Side-chain replacements in an antibody Fv modelled against a conserved domain protein

An arginine flanked by two aspartates, at the end of a helix, was the most distinctive residue of the site on the target, a conserved domain protein. All structures and outcomes were computed, and none was measured.

Target sequence: MQYNEIIKQLREDRDLTQEQIATILNCSQTAYSKYEKGLREISIQNLIKLAKFYNVSMDYITGLTSNPKPNYITKNKIDINNNFGKINIK

Starting Fv: VH: QVQLVQSGAEVVKPGASVKVSCKASGYFYTIPRMHWVRQAPGQGLEWIGSIDEQIGLINYAQKFQGRATLTVDTSISTAYMELSRLRSDDTAVYYCTRLPRRSRGIEVVWGKGTTVTVSS VL: DIVMTQTPLSLSVTPGQPASISCKSSQSLVDSDGDTYLSWYLQKPGQSPQSLIYKASNRASGVPDRFSGSGSGTDFTLKISRVEAEDVGVYYCGQGLQLPTTFGSGTKVEIK

Numbering is sequential along each chain. Binder residues are marked VH or VL, and unmarked residues are the target's. The starting Fv was the first running best.

Step 1 made VH T30I/I106T and VL Y37N. VH Thr30 had no stable contact, VH Ile106 grazed Gln9 and Asp13, and VL Tyr37 grazed Glu12. Computed binding was about level, and the edits were dropped. VH Ile30 packed on Pro68, but hydrogen bonds from VH His35 and VH Arg101 to Asp15 disappeared, perhaps cancelling the gain.

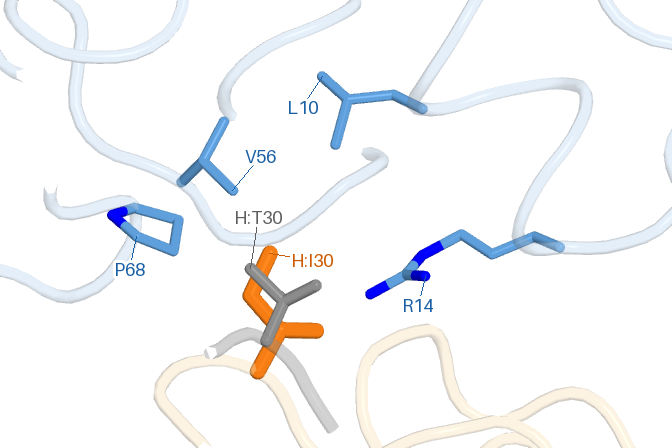
VH T30I with Leu10, Arg14, Val56 and Pro68, showing the old side chain in gray, the new one in orange and target residues in blue. In every panel, a dashed line is a polar contact in that particular model; some don't hold up in repeat predictions, and the text doesn't count them.

Step 2 made VH D52W/I106N and VL D33H. Besides the marginal VH Ile106, it replaced VH Asp52 and VL Asp33, which formed salt bridges with Arg14 and Arg11, respectively. The set was predicted to weaken binding and was discarded. No reliable pose emerged, plausibly because both arginines lost their acidic partners.

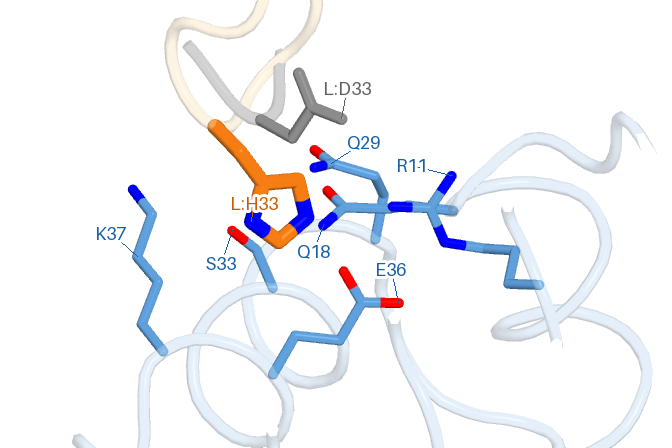
VL D33H, laid onto the earlier pose, with Arg11, Gln18 and Gln29.

Step 3 made VH I55P and VL S32G/Y37F. VH Ile55 packed on Leu16 and Phe53, VL Ser32 hydrogen-bonded to Gln29, and VL Tyr37 brushed Glu12. Computed binding went down, and the starting Fv stayed. The pose was uncertain; proline may have distorted CDR-H2, and both VL replacements removed a hydroxyl.

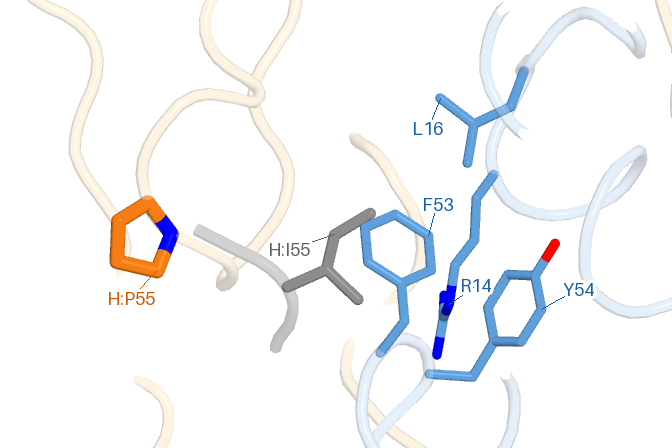
VH I55P, laid onto the earlier pose, with Arg14, Leu16, Phe53 and Tyr54.

Step 4 made VH T30F/L57F/R101L. VH Thr30 was free, VH Leu57 brushed Leu16, and VH Arg101 lay against Asp15, hydrogen-bonding to its backbone. Predicted binding hardly moved, so the set was not kept. VH Phe57 packed on Ile80, while VH Leu101 held Asp15 through packing and a main-chain hydrogen bond. A new salt bridge from VH Arg33 to Asp15 may have helped compensate for the lost arginine.

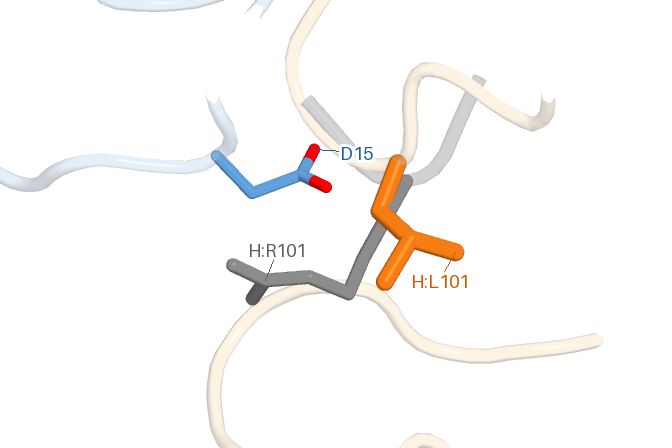
VH R101L with Asp15, the old binder laid onto the new pose.

Step 5 made VH Y29W/I55F/S103P. VH Tyr29 rested on Pro68, VH Ile55 on Leu16 and Phe53, and VH Ser103 lightly on Glu12 and Asp13. The replacements were predicted to impair binding and were rejected. The complex could not be placed with confidence, possibly because larger rings crowded the contacts or proline constrained CDR-H3.

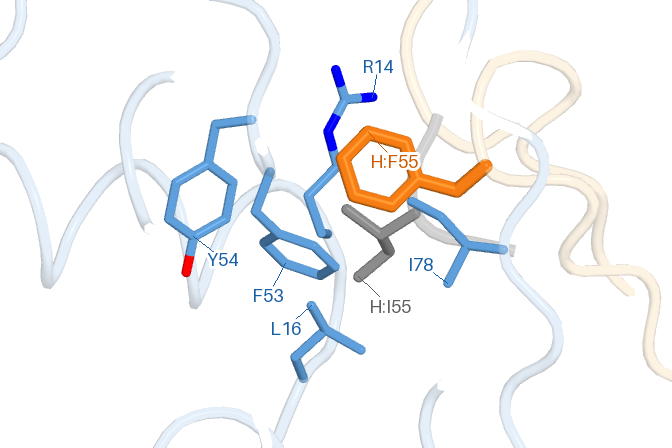
VH I55F with Arg14, Leu16, Phe53 and Ile78.

Step 6 made VH P32Y/I106L and VL K55P. VH Pro32 grazed Arg14, VH Ile106 grazed Gln9 and Asp13, and VL Lys55 formed a salt bridge with Glu12. Computed binding was essentially unchanged, as was the running best. In a shifted pose, VH Tyr32 brushed Asp13 and VH Leu106 packed on Pro68, perhaps offsetting the lost salt bridge and lost hydrogen bonds to Asp15.

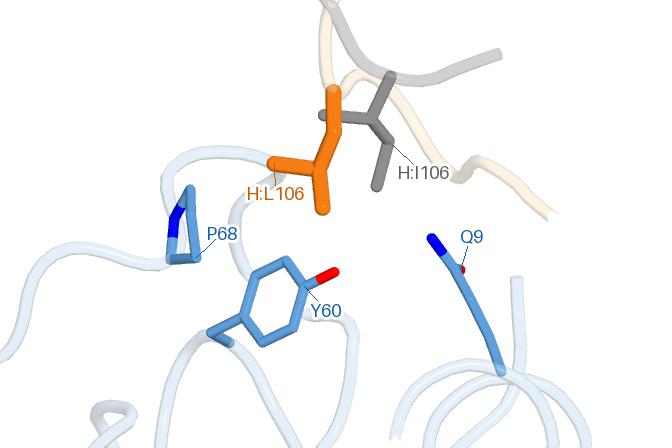
VH I106L with Gln9, Tyr60 and Pro68, the old binder laid onto the new pose.

Step 7 made VH I106F/V108Y and VL L97K. VH Ile106 was marginal, VH Val108 had no stable contact, and VL Leu97 grazed Thr17. The set was predicted to strengthen binding and became the running best. None of the new residues held a steady contact. VL Ser32 gained a hydrogen bond to Glu19, so the benefit may have been indirect.

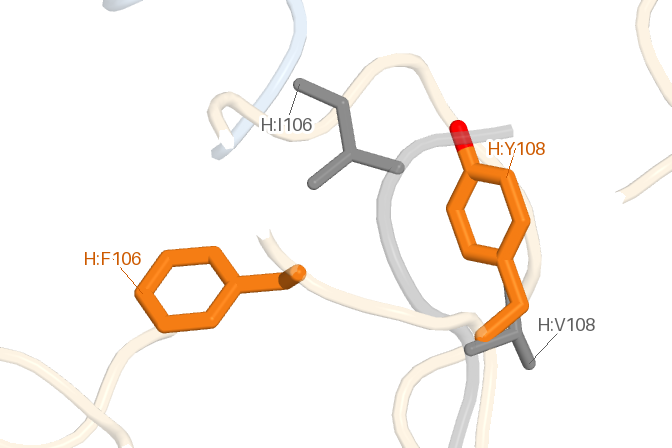
VH I106F/V108Y, the old binder laid onto the new pose, with no target residue near enough to draw.

Step 8 made VH I31L/G56N/R104G. VH Ile31 was free, VH Gly56 shared a backbone hydrogen bond with Ile78, and VH Arg104 now packed on and hydrogen-bonded to Gln9. The predicted effect on binding was negligible, and the edits were set aside. The pose shifted and those contacts vanished, perhaps balanced by new packing of VH Gln54 on Arg14 and VH Phe106 on Asp13.

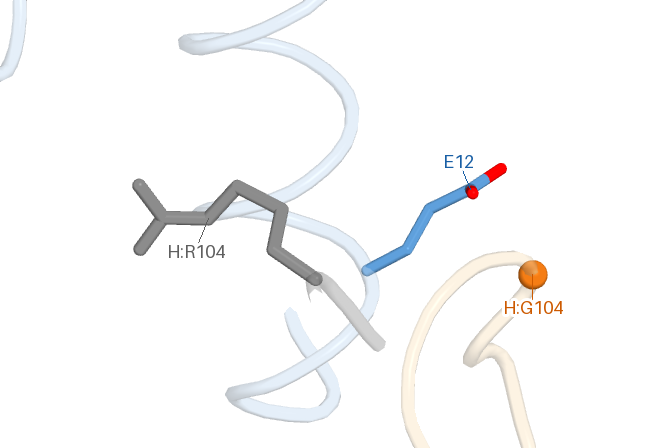
VH R104G with Glu12, the old binder laid onto the new pose.

Step 9 made VH I55L/N59I/R104I. VH Ile55 packed on Arg14 and Phe53, VH Asn59 brushed Ile80, and VH Arg104 engaged Gln9. The combination was predicted to diminish binding and was dropped. VH Leu55 kept its partners and added Ile78, whereas neither new isoleucine made steady contact. Exposing these nonpolar side chains may have been the cost.

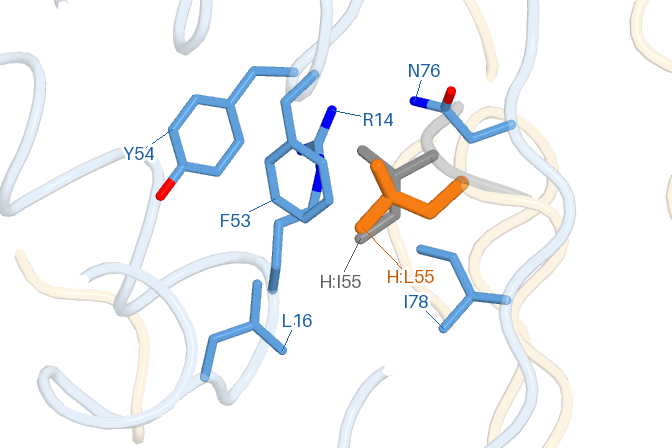
VH I55L with Arg14, Phe53 and Ile78.

Step 10 made VH I55W/I58L/R102Y. VH Ile55 lay against Arg14 and Phe53, VH Ile58 grazed Ile80, and VH Arg102 packed on Glu12. Computed binding fell sharply, and the step 7 design was retained. No dependable pose was found. Tryptophan may have been too bulky, and a positive charge near the acidic helix was also removed.

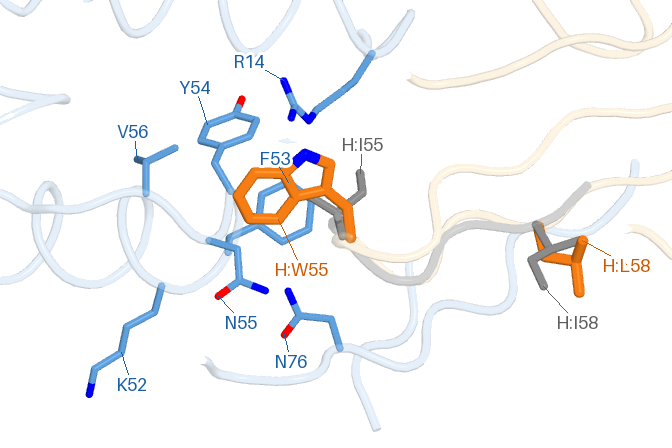
VH I55W/I58L, laid onto the earlier pose, with Arg14, Phe53 and Tyr54.

Step 11 made VH P32Y/G105T and VL Q98K, at positions then lacking stable contacts. Computed binding went up, giving a new running best. VH Tyr32 packed on Asp13, VH Thr105 brushed it, and the backbones of VH Thr30 and VH Ile31 hydrogen-bonded to Arg14, although VH Gln54 lost its bond to that arginine. Removing proline may have let CDR-H1 settle closer, but the same replacement had brought no net gain in the company it had in step 6.

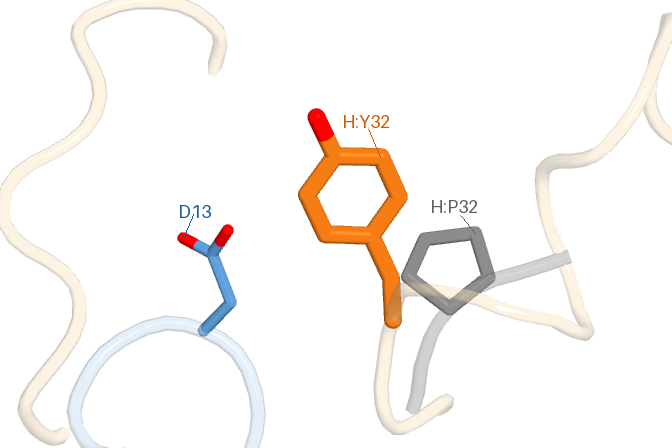
VH P32Y with Asp13.

Step 12 made VH P100V and VL V30L/T101Y, again replacing residues without steady contacts. The set was predicted to boost binding and was carried forward. VL Tyr101 only grazed Asp15 and Gln20, but the pose shifted: VH Tyr32 packed on Arg14, VH Leu99 packed on Asp15, and VH Arg33 hydrogen-bonded to the Asp15 backbone. A closer fit there apparently outweighed losing the backbone bonds gained in step 11.

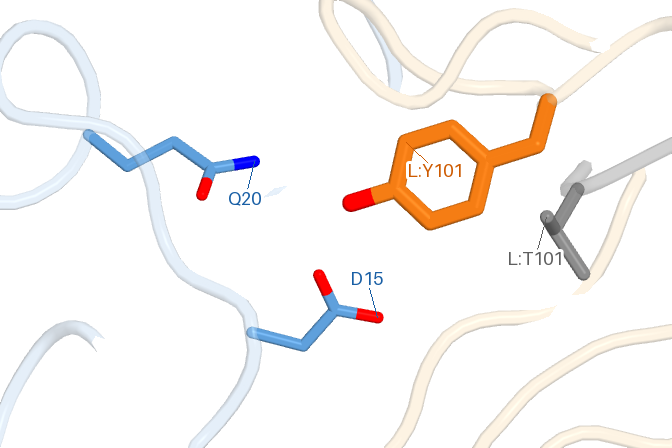
VL T101Y with Asp15 and Gln20.

Step 13 made VL D31F/D35Y/L99R. VL Asp31 packed on Thr17 and Gln18 and hydrogen-bonded to the backbone of Gln18 and Glu19. It also sat near the like charge of Glu19, as VL Asp35 did with Glu12, while VL Leu99 grazed Asn82. The set was predicted to weaken binding greatly and was discarded. The pose was unreliable. Phenylalanine cannot accept the backbone hydrogen bonds that aspartate did, which may have outweighed any relief of repulsion.

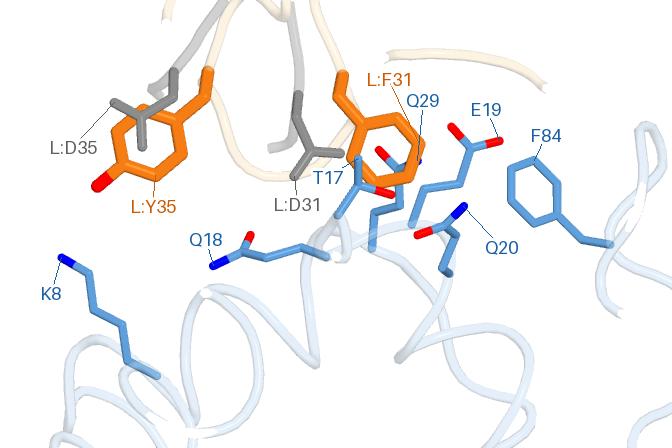
VL D31F/D35Y, laid onto the earlier pose, with Lys8, Thr17, Gln18 and Glu19.

Step 14 made VH R33S/N59L/R101A. VH Arg33 packed on Arg14 and bonded to the Asp15 backbone, VH Asn59 brushed Ile80, and VH Arg101 now formed salt bridges with Glu12 and Asp13. Computed binding dropped steeply, leaving the step 12 design in place. VH Leu59 packed on Ile80, but in the shifted pose VH Ser33 only grazed Asp13 and Asp15, and VH Ala101 offered just a backbone bond to Asp15. Since step 4 had tolerated leucine at VH 101, the loss of VH Arg33, or of both arginines together, was the likelier cause.

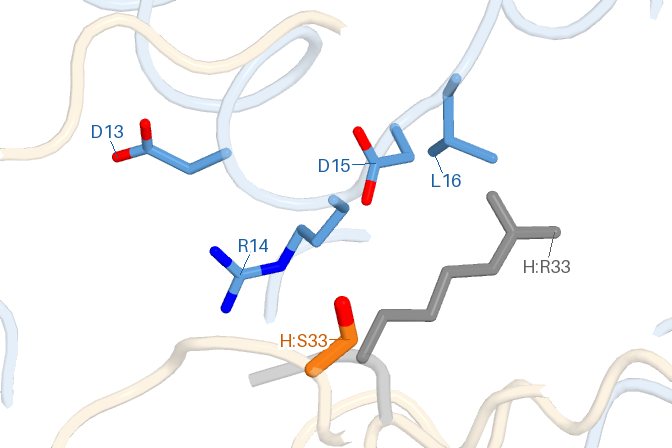
VH R33S with Asp13, Arg14, Asp15 and Leu16.

Step 15 made VH R104N and VL T36S/L99P. VH Arg104 and VL Thr36 had no stable contacts at this stage, and VL Leu99 grazed Asn82. The replacements were predicted to improve binding and entered the running best. VL Pro99 brushed Gln20 and Ile80, and the others stayed clear. These contacts did not explain the gain, though proline may have stiffened CDR-L3.

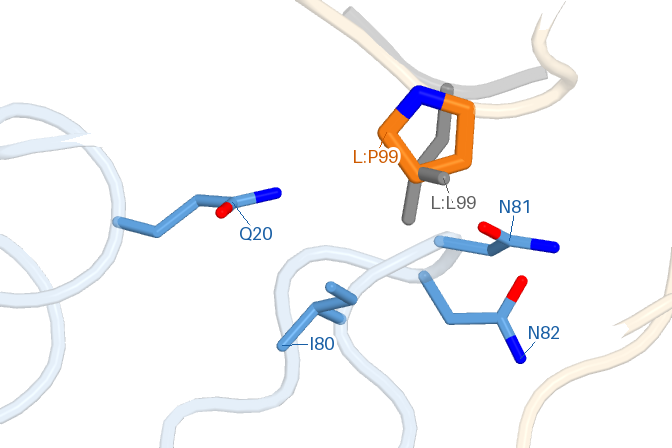
VL L99P with Gln20, Ile80, Asn81 and Asn82.

Step 16 made VH Y32L/E53H/G56S. VH Tyr32 packed on Asp13 and Arg14, VH Glu53 was free, and VH Gly56 paired with the Ile78 backbone. Computed binding held steady, and the set was not adopted. VH Leu32 kept only Asp13 and VH Ser56 merely grazed Lys77 and Ile78, losses perhaps offset by a restored hydrogen bond from VH Gln54 to Arg14.

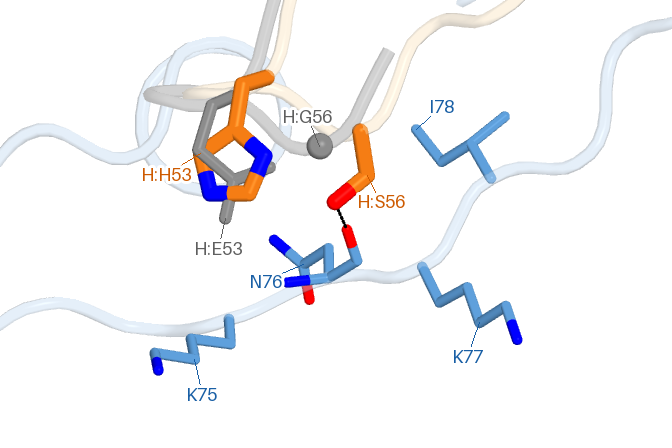
VH G56S/E53H with Asn76, Lys77 and Ile78.

The best design overall came from step 15 and carried the replacements of steps 7, 11, 12 and 15. It had a confidently modelled interface and was predicted to bind far better than the starting Fv.

Final Fv: VH: QVQLVQSGAEVVKPGASVKVSCKASGYFYTIYRMHWVRQAPGQGLEWIGSIDEQIGLINYAQKFQGRATLTVDTSISTAYMELSRLRSDDTAVYYCTRLVRRSNTFEYVWGKGTTVTVSS VL: DIVMTQTPLSLSVTPGQPASISCKSSQSLLDSDGDSYLSWYLQKPGQSPQSLIYKASNRASGVPDRFSGSGSGTDFTLKISRVEAEDVGVYYCGQGKKPPYTFGSGTKVEIK

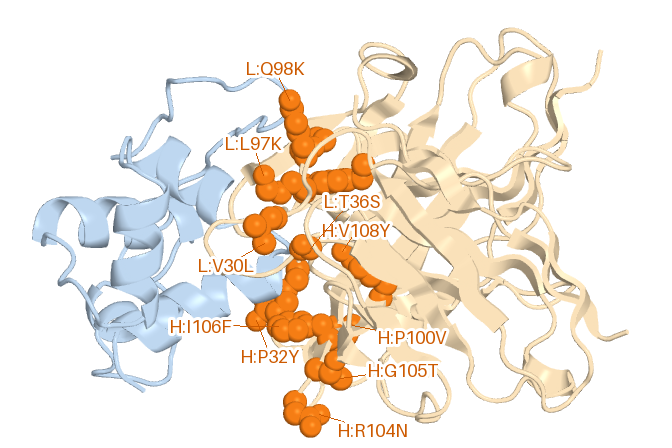
The final complex, with the target in pale blue, the binder in pale orange and side chains differing from the start as orange spheres.

Because replacements always came in groups, preferences at single positions remain inferences. The predictions favor a binder centred on Arg14 and Asp15, with an acid at VH 52 to pair with Arg14, arginine at VH 33 to reach their backbone, and side chains that hydrogen-bond to Asp15, as VH His35 and VH Tyr108 did in the final model. Around this centre they favor complementary charges: VH Arg101 for Glu12 and Asp13, VL Asp33 for Arg11, and VL Lys97 for Glu19. They also favor a small hydrogen-bond acceptor at VL 31 for the Gln18 and Glu19 backbone, and isoleucine at VH 55 against Phe53, with the neighboring CDR-H2 backbone paired to Ile78. Tyrosine or leucine suited VH 32, and the gains came from positions that initially had little or no contact. The changes to avoid, on these predictions, are proline or large rings at VH 55, rings in place of VH Asp52, VL Asp31 or VL Asp33, and shortening VH Arg33 and VH Arg101 together.